# Substitutions in a nanobody against a clan AA aspartic protease

The target is a clan AA aspartic protease from the Cyanobacteriota/Melainabacteria group.

Target sequence: MYLRKTKSITGQFDEAGRVLLPVTLMASDGFELIVEALVNLEFTGALVLPESLARSIGWRCLGARRVQIGNHVELLHHYIGVMSLGGTTQTVVALGSYRNVAEVGHKLLSGRRLTVDFARQSVIVEEVV

Starting nanobody, numbered sequentially along the chain: QVQLVESGGGSVQPGESLRLSCQASGRIPNVVIMAWYRQAPGKQRELVARINSDGGTSYGDSAWGRFTISRDNTRNTVYLQMTSLNVEDTAVYYCNGLVSSGAKLSEIDDYWGRGTQVTVSS

All structures and binding outcomes described here come from computation rather than experiment.

## The CDR loops and target Phe31

The first mutant combines T57W in CDR2 with I108M in CDR3 and ranks worse than the starting design, which remains the baseline. Binder Trp57, like the threonine, only grazes target Phe31. Met108 keeps a hydrogen bond to target Asn100 but leaves Val35 for Leu53. Elsewhere, binder Arg50 gains a hydrogen bond to the backbone of target Ile57, while binder Ser106 loses its backbone pairing with target Ala102. A disturbed CDR3 may be responsible, although neither substitution is isolated.

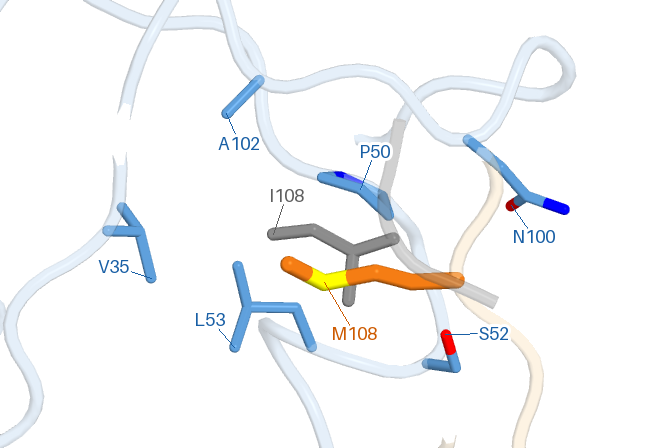
I108M is shown near target Val35, Leu53 and Asn100, with the old side chain gray, the new one orange and target residues blue. The close-ups each come from a single predicted structure, whose polar contacts are dashed; the discussion ignores those that don't recur across predictions.

Pairing I33V in CDR1 with I51F in CDR2 ranks far worse. In the baseline, binder Ile33 rests against target Phe31 and Leu33, a natural hydrophobic match, whereas Ile51 hardly reaches Phe31. The mutant cannot be placed reliably on the target, so its contacts are unknown.

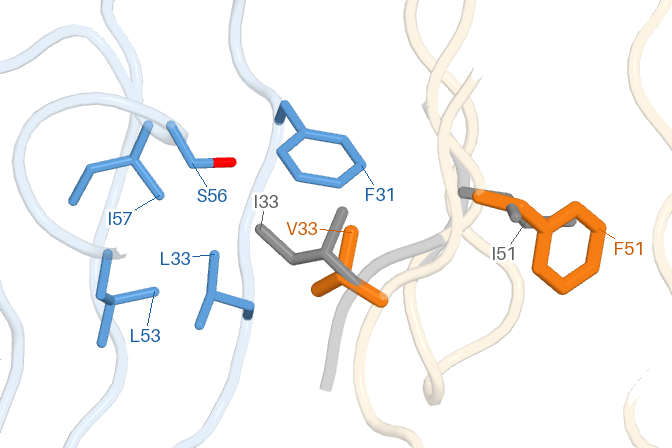
I33V and I51F are overlaid on the baseline pose near target Phe31 and Leu33.

I51L alone also ranks far worse, and no dependable binding arrangement emerges. The faint original contact with target Phe31 cannot explain this; the isoleucine may instead support the shape of CDR2.

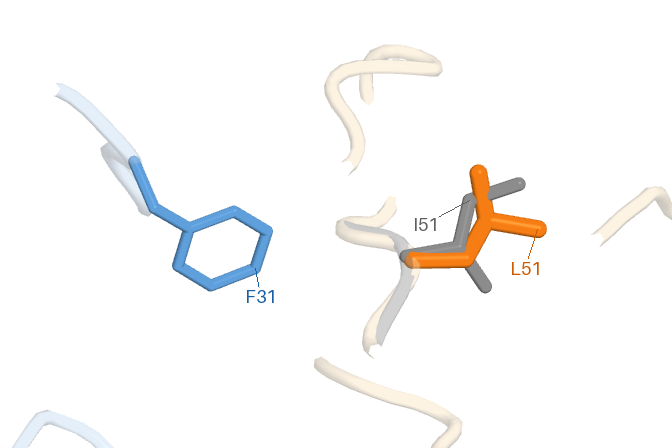
I51L is superimposed on the baseline pose beside target Phe31.

With I33L, the design ranks about the same, and the baseline stands. The new leucine retains target Phe31 but loses target Leu33, while binder Leu98 and Asp110 lose their respective contacts with target Leu53 and Ser52. Equal hydrophobic bulk against the aromatic ring may be enough to preserve the ranking.

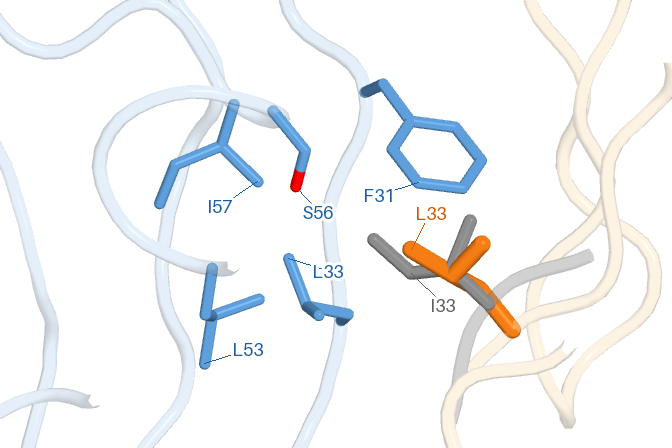
I33L appears with target Phe31, Leu33 and Leu53.

The CDR2 substitution S58G ranks far worse. Binder Ser58 hydrogen-bonds to target Asp29 and lies against Phe31, whereas the glycine mutant has no trustworthy placement. Losing the hydroxyl that meets the carboxylate is a plausible cause, as is a more flexible backbone.

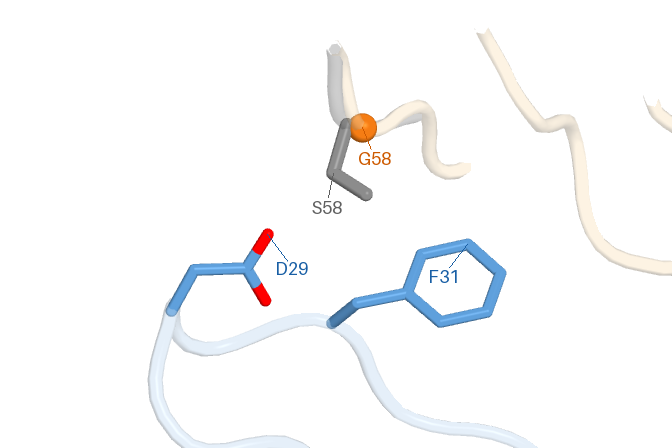
S58G is overlaid on the baseline pose with target Asp29 and Phe31.

## CDR3 along target Leu20, Val35 and Asn100

A mutant carrying T57P in CDR2 and L105V in CDR3 ranks far worse. Binder Thr57 originally makes little contact, while Leu105 sits against target Leu20 and Glu36. Proline could distort CDR2, or valine could fit poorly, but the predicted complex is too uncertain to distinguish these possibilities.

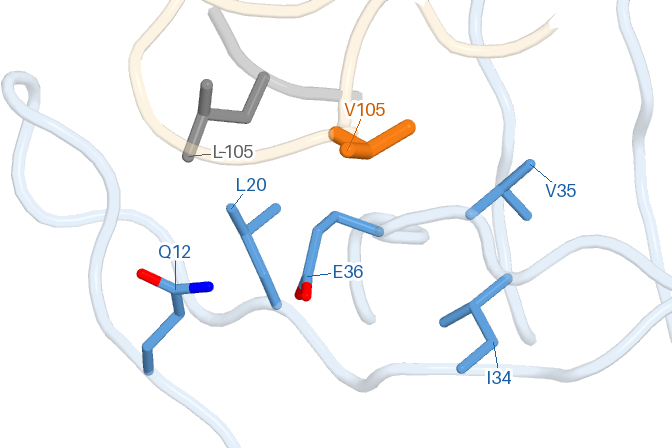
L105V is superimposed on the baseline pose near target Leu20 and Glu36.

L105P ranks better and becomes the baseline. Proline meets the same target residues as leucine, Leu20 and Glu36, so the contacts alone do not explain the gain. Its ring restricts backbone rotation and may hold CDR3 in a shape suited to this surface.

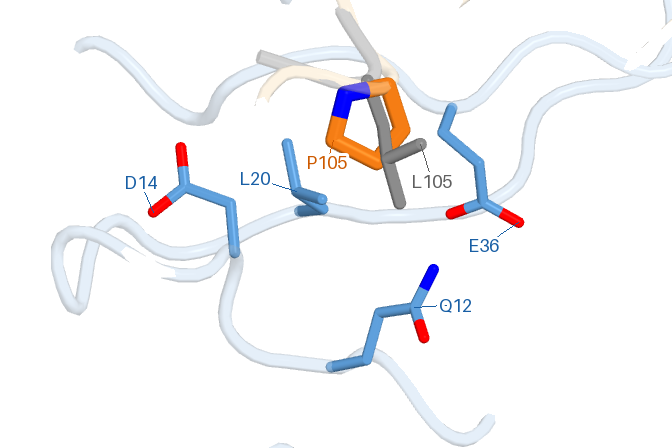
L105P is shown beside target Leu20 and Glu36.

Adding I51Y and I108T gives a mutant that ranks far worse. Its placement is unreliable, whereas in the baseline binder Ile108 covers target Val35 and pairs backbones with Asn100. Threonine offers less hydrophobic surface, but position 51 is already known to be sensitive, so either substitution could be responsible.

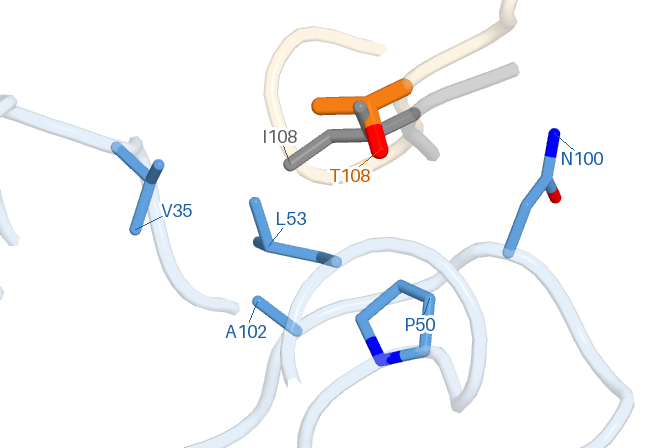
I108T appears among target Val35, Pro50, Leu53 and Asn100.

D109E, in CDR3, ranks level with the baseline and is not retained. Binder Asp109 only brushes target Asn100, and the longer glutamate forms a hydrogen bond to it. That bond may do little more than replace interactions with water.

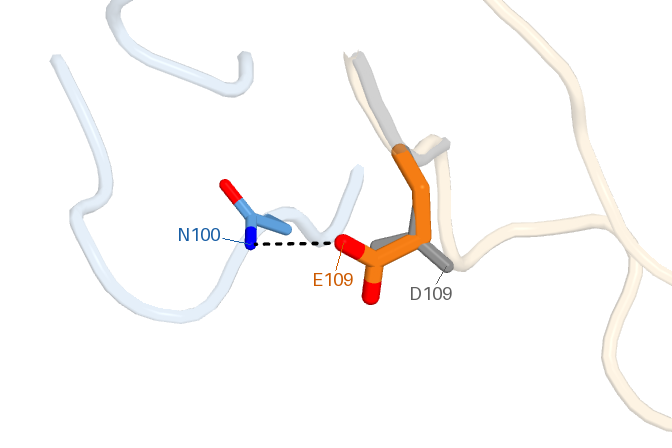
D109E is shown with target Asn100.

## CDR1, CDR2 and the flanks of CDR3

Together, I33S in CDR1 and K104W in CDR3 rank far worse. No credible complex is predicted. Serine withdraws hydrophobic bulk from target Phe31 and Leu33, while tryptophan replaces a positive charge near target Arg18 with a large ring system. Any relief of repulsion may be outweighed by lost packing or by crowding.

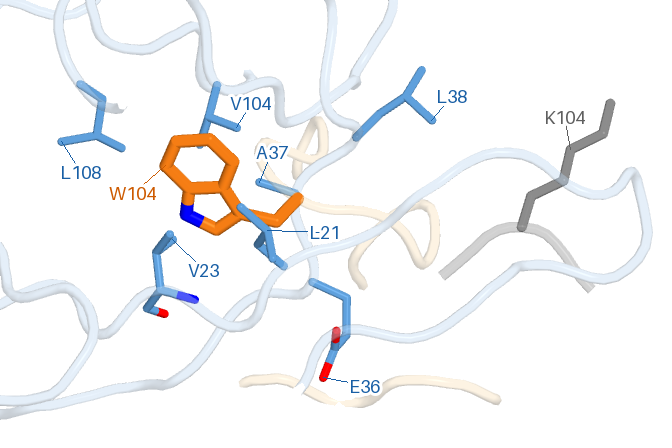
K104W is overlaid on the baseline pose near target Leu21, Glu36, Ala37 and Leu38.

The combination of I33T with the CDR3 substitution D110T likewise ranks far worse. Binder Thr33 only skims target Phe31 and Leu33, and binder Asn52 loses its hydrogen bond to the backbone of target Glu32. Thr110 keeps the aspartate's contact with target Ser52 and adds a hydrogen bond. Binder Tyr37 also gains a bond to the backbone of target Ser56, and binder Glu107 and Asp109 gain contacts with target Asn100. These additions apparently fail to offset the loosening around Phe31, although the two substitutions are not separated.

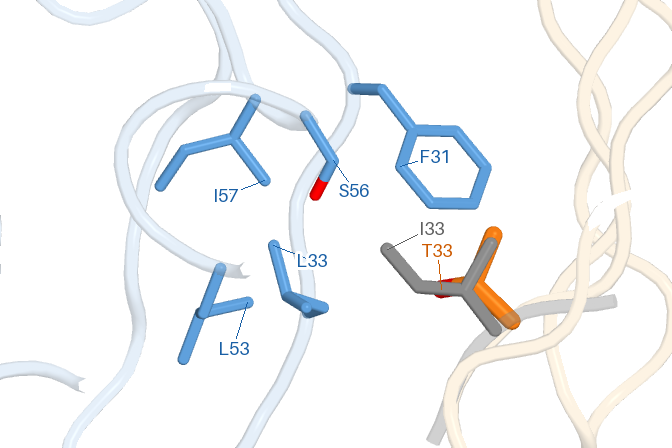
I33T appears with target Phe31, Leu33 and Ser56.

On its own, I51F ranks far worse. The isoleucine's marginal contact with target Phe31 gives way to no persistent target contact, a change too small to explain the result. As with leucine, an effect on the nanobody's internal packing seems likely.

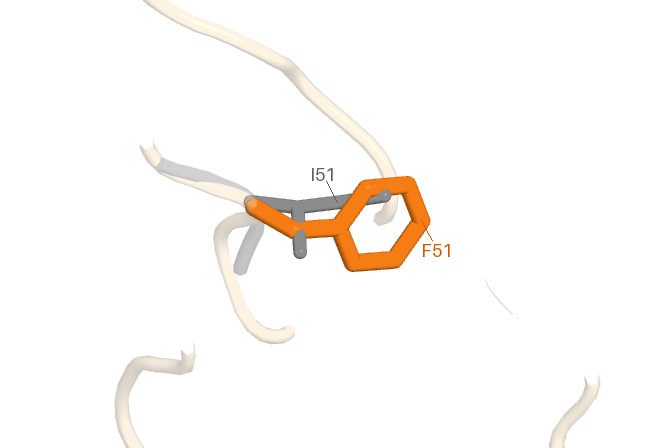
I51F is shown with the baseline binder laid onto the mutant's pose.

The single substitution I108Q ranks far worse too. Where isoleucine engages target Val35 and the Asn100 backbone, the glutamine mutant yields no convincing arrangement. A polar amide is probably ill suited to this hydrophobic site.

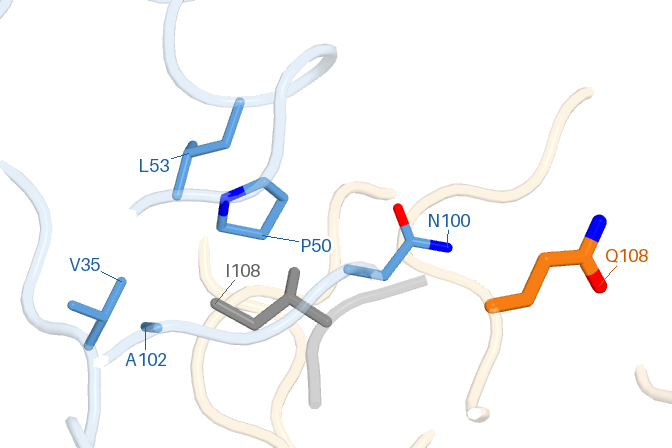
I108Q is superimposed on the baseline pose near target Val35, Leu53 and Asn100.

## The central stretch of CDR3

With V99F and K104F, both in CDR3, the design ranks better, and both substitutions enter the baseline. Neither valine nor phenylalanine at binder position 99 makes lasting contact with the target. Phe104, however, lies against target Asp14, Glu15 and Ala16, replacing the lysine whose charge sits close to Arg18. Binder Glu107 now forms a salt bridge with that arginine, and Asp109 hydrogen-bonds to target Asn100. The contacts suggest added packing and reduced repulsion at position 104, but a contribution from V99F cannot be excluded.

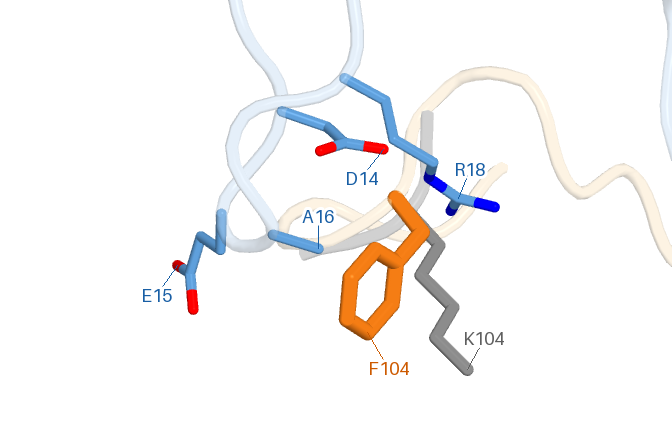
K104F is shown with target Asp14, Glu15, Ala16 and Arg18.

Introducing S106R and I108M into this loop produces a mutant that ranks worse. Binder Ser106 fits against target Ala37 and Leu38 and pairs backbones with Ala102, whereas arginine merely grazes Asn100 and Val101. Met108 retains target Val35 and Asn100 while adding packing against Pro50 and Leu53 and a hydrogen bond to Ser52, which binder Leu98 now also contacts. However, binder Ala103 loses its packing and backbone bond with target Glu15, and Pro105 loses target Leu20. The bulky arginine may unseat the loop, but I108M also occurs in another mutant that ranks worse and may share the cost. Neither substitution is kept.

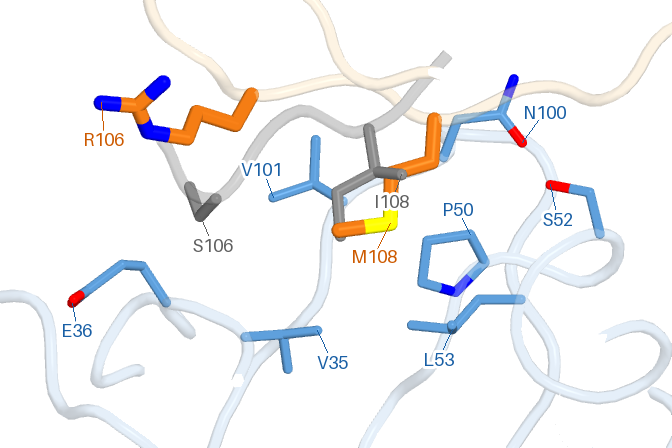
S106R and I108M appear with target Val35, Pro50, Leu53, Asn100 and Val101.

## The interface as a whole

The best design carries V99F, K104F and L105P. It ranks far better than the starting nanobody, and its interface is predicted with confidence.

Final sequence: QVQLVESGGGSVQPGESLRLSCQASGRIPNVVIMAWYRQAPGKQRELVARINSDGGTSYGDSAWGRFTISRDNTRNTVYLQMTSLNVEDTAVYYCNGLFSSGAFPSEIDDYWGRGTQVTVSS

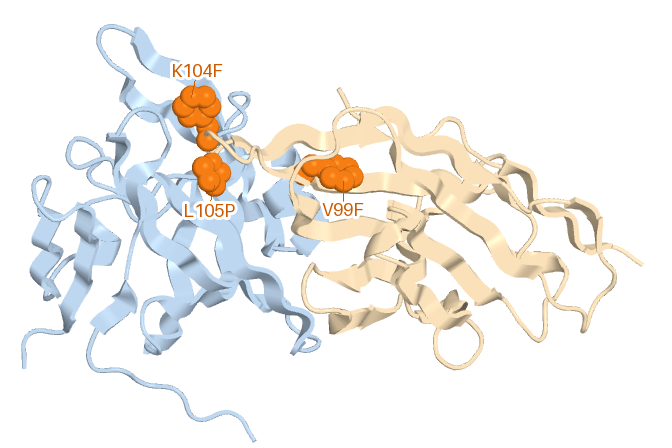
The final complex is shown with the target pale blue, the binder pale orange and the V99F, K104F and L105P side chains as orange spheres.

The predictions favor a binder that engages two regions. Around target Phe31, they favor a hydrophobic side chain of isoleucine or leucine size at binder position 33. Binder Arg50, Asn52 and Ser58 each touch the same ring while making polar contacts: a salt bridge to target Asp29, a hydrogen bond to the Glu32 backbone and a hydrogen bond to Asp29, respectively. Binder Ile51 is best retained despite its minimal contact.

Along CDR3, the favored pattern is Phe104, accompanied by Phe99, with the former against target residues 14 to 16; Pro105 against target Leu20 and Glu36; and hydrophobic Ile108 against target Val35. Binder Ala103, Ser106 and Ile108 supply backbone hydrogen bonds, acidic Glu107 complements target Arg18, and binder Leu98 and Asp110 meet the target helix at Leu53 and Ser52.

The predictions argue against leucine or phenylalanine at binder position 51, glycine at 58 and glutamine at 108. Paired substitutions suggest, less firmly, avoiding small polar residues at 33, a positive charge at 104 and a bulky residue at 106. Extra hydrogen bonds alone are not enough to improve predicted binding; the mutants that rank better preserve both the Phe31 cluster and the backbone pairing of CDR3.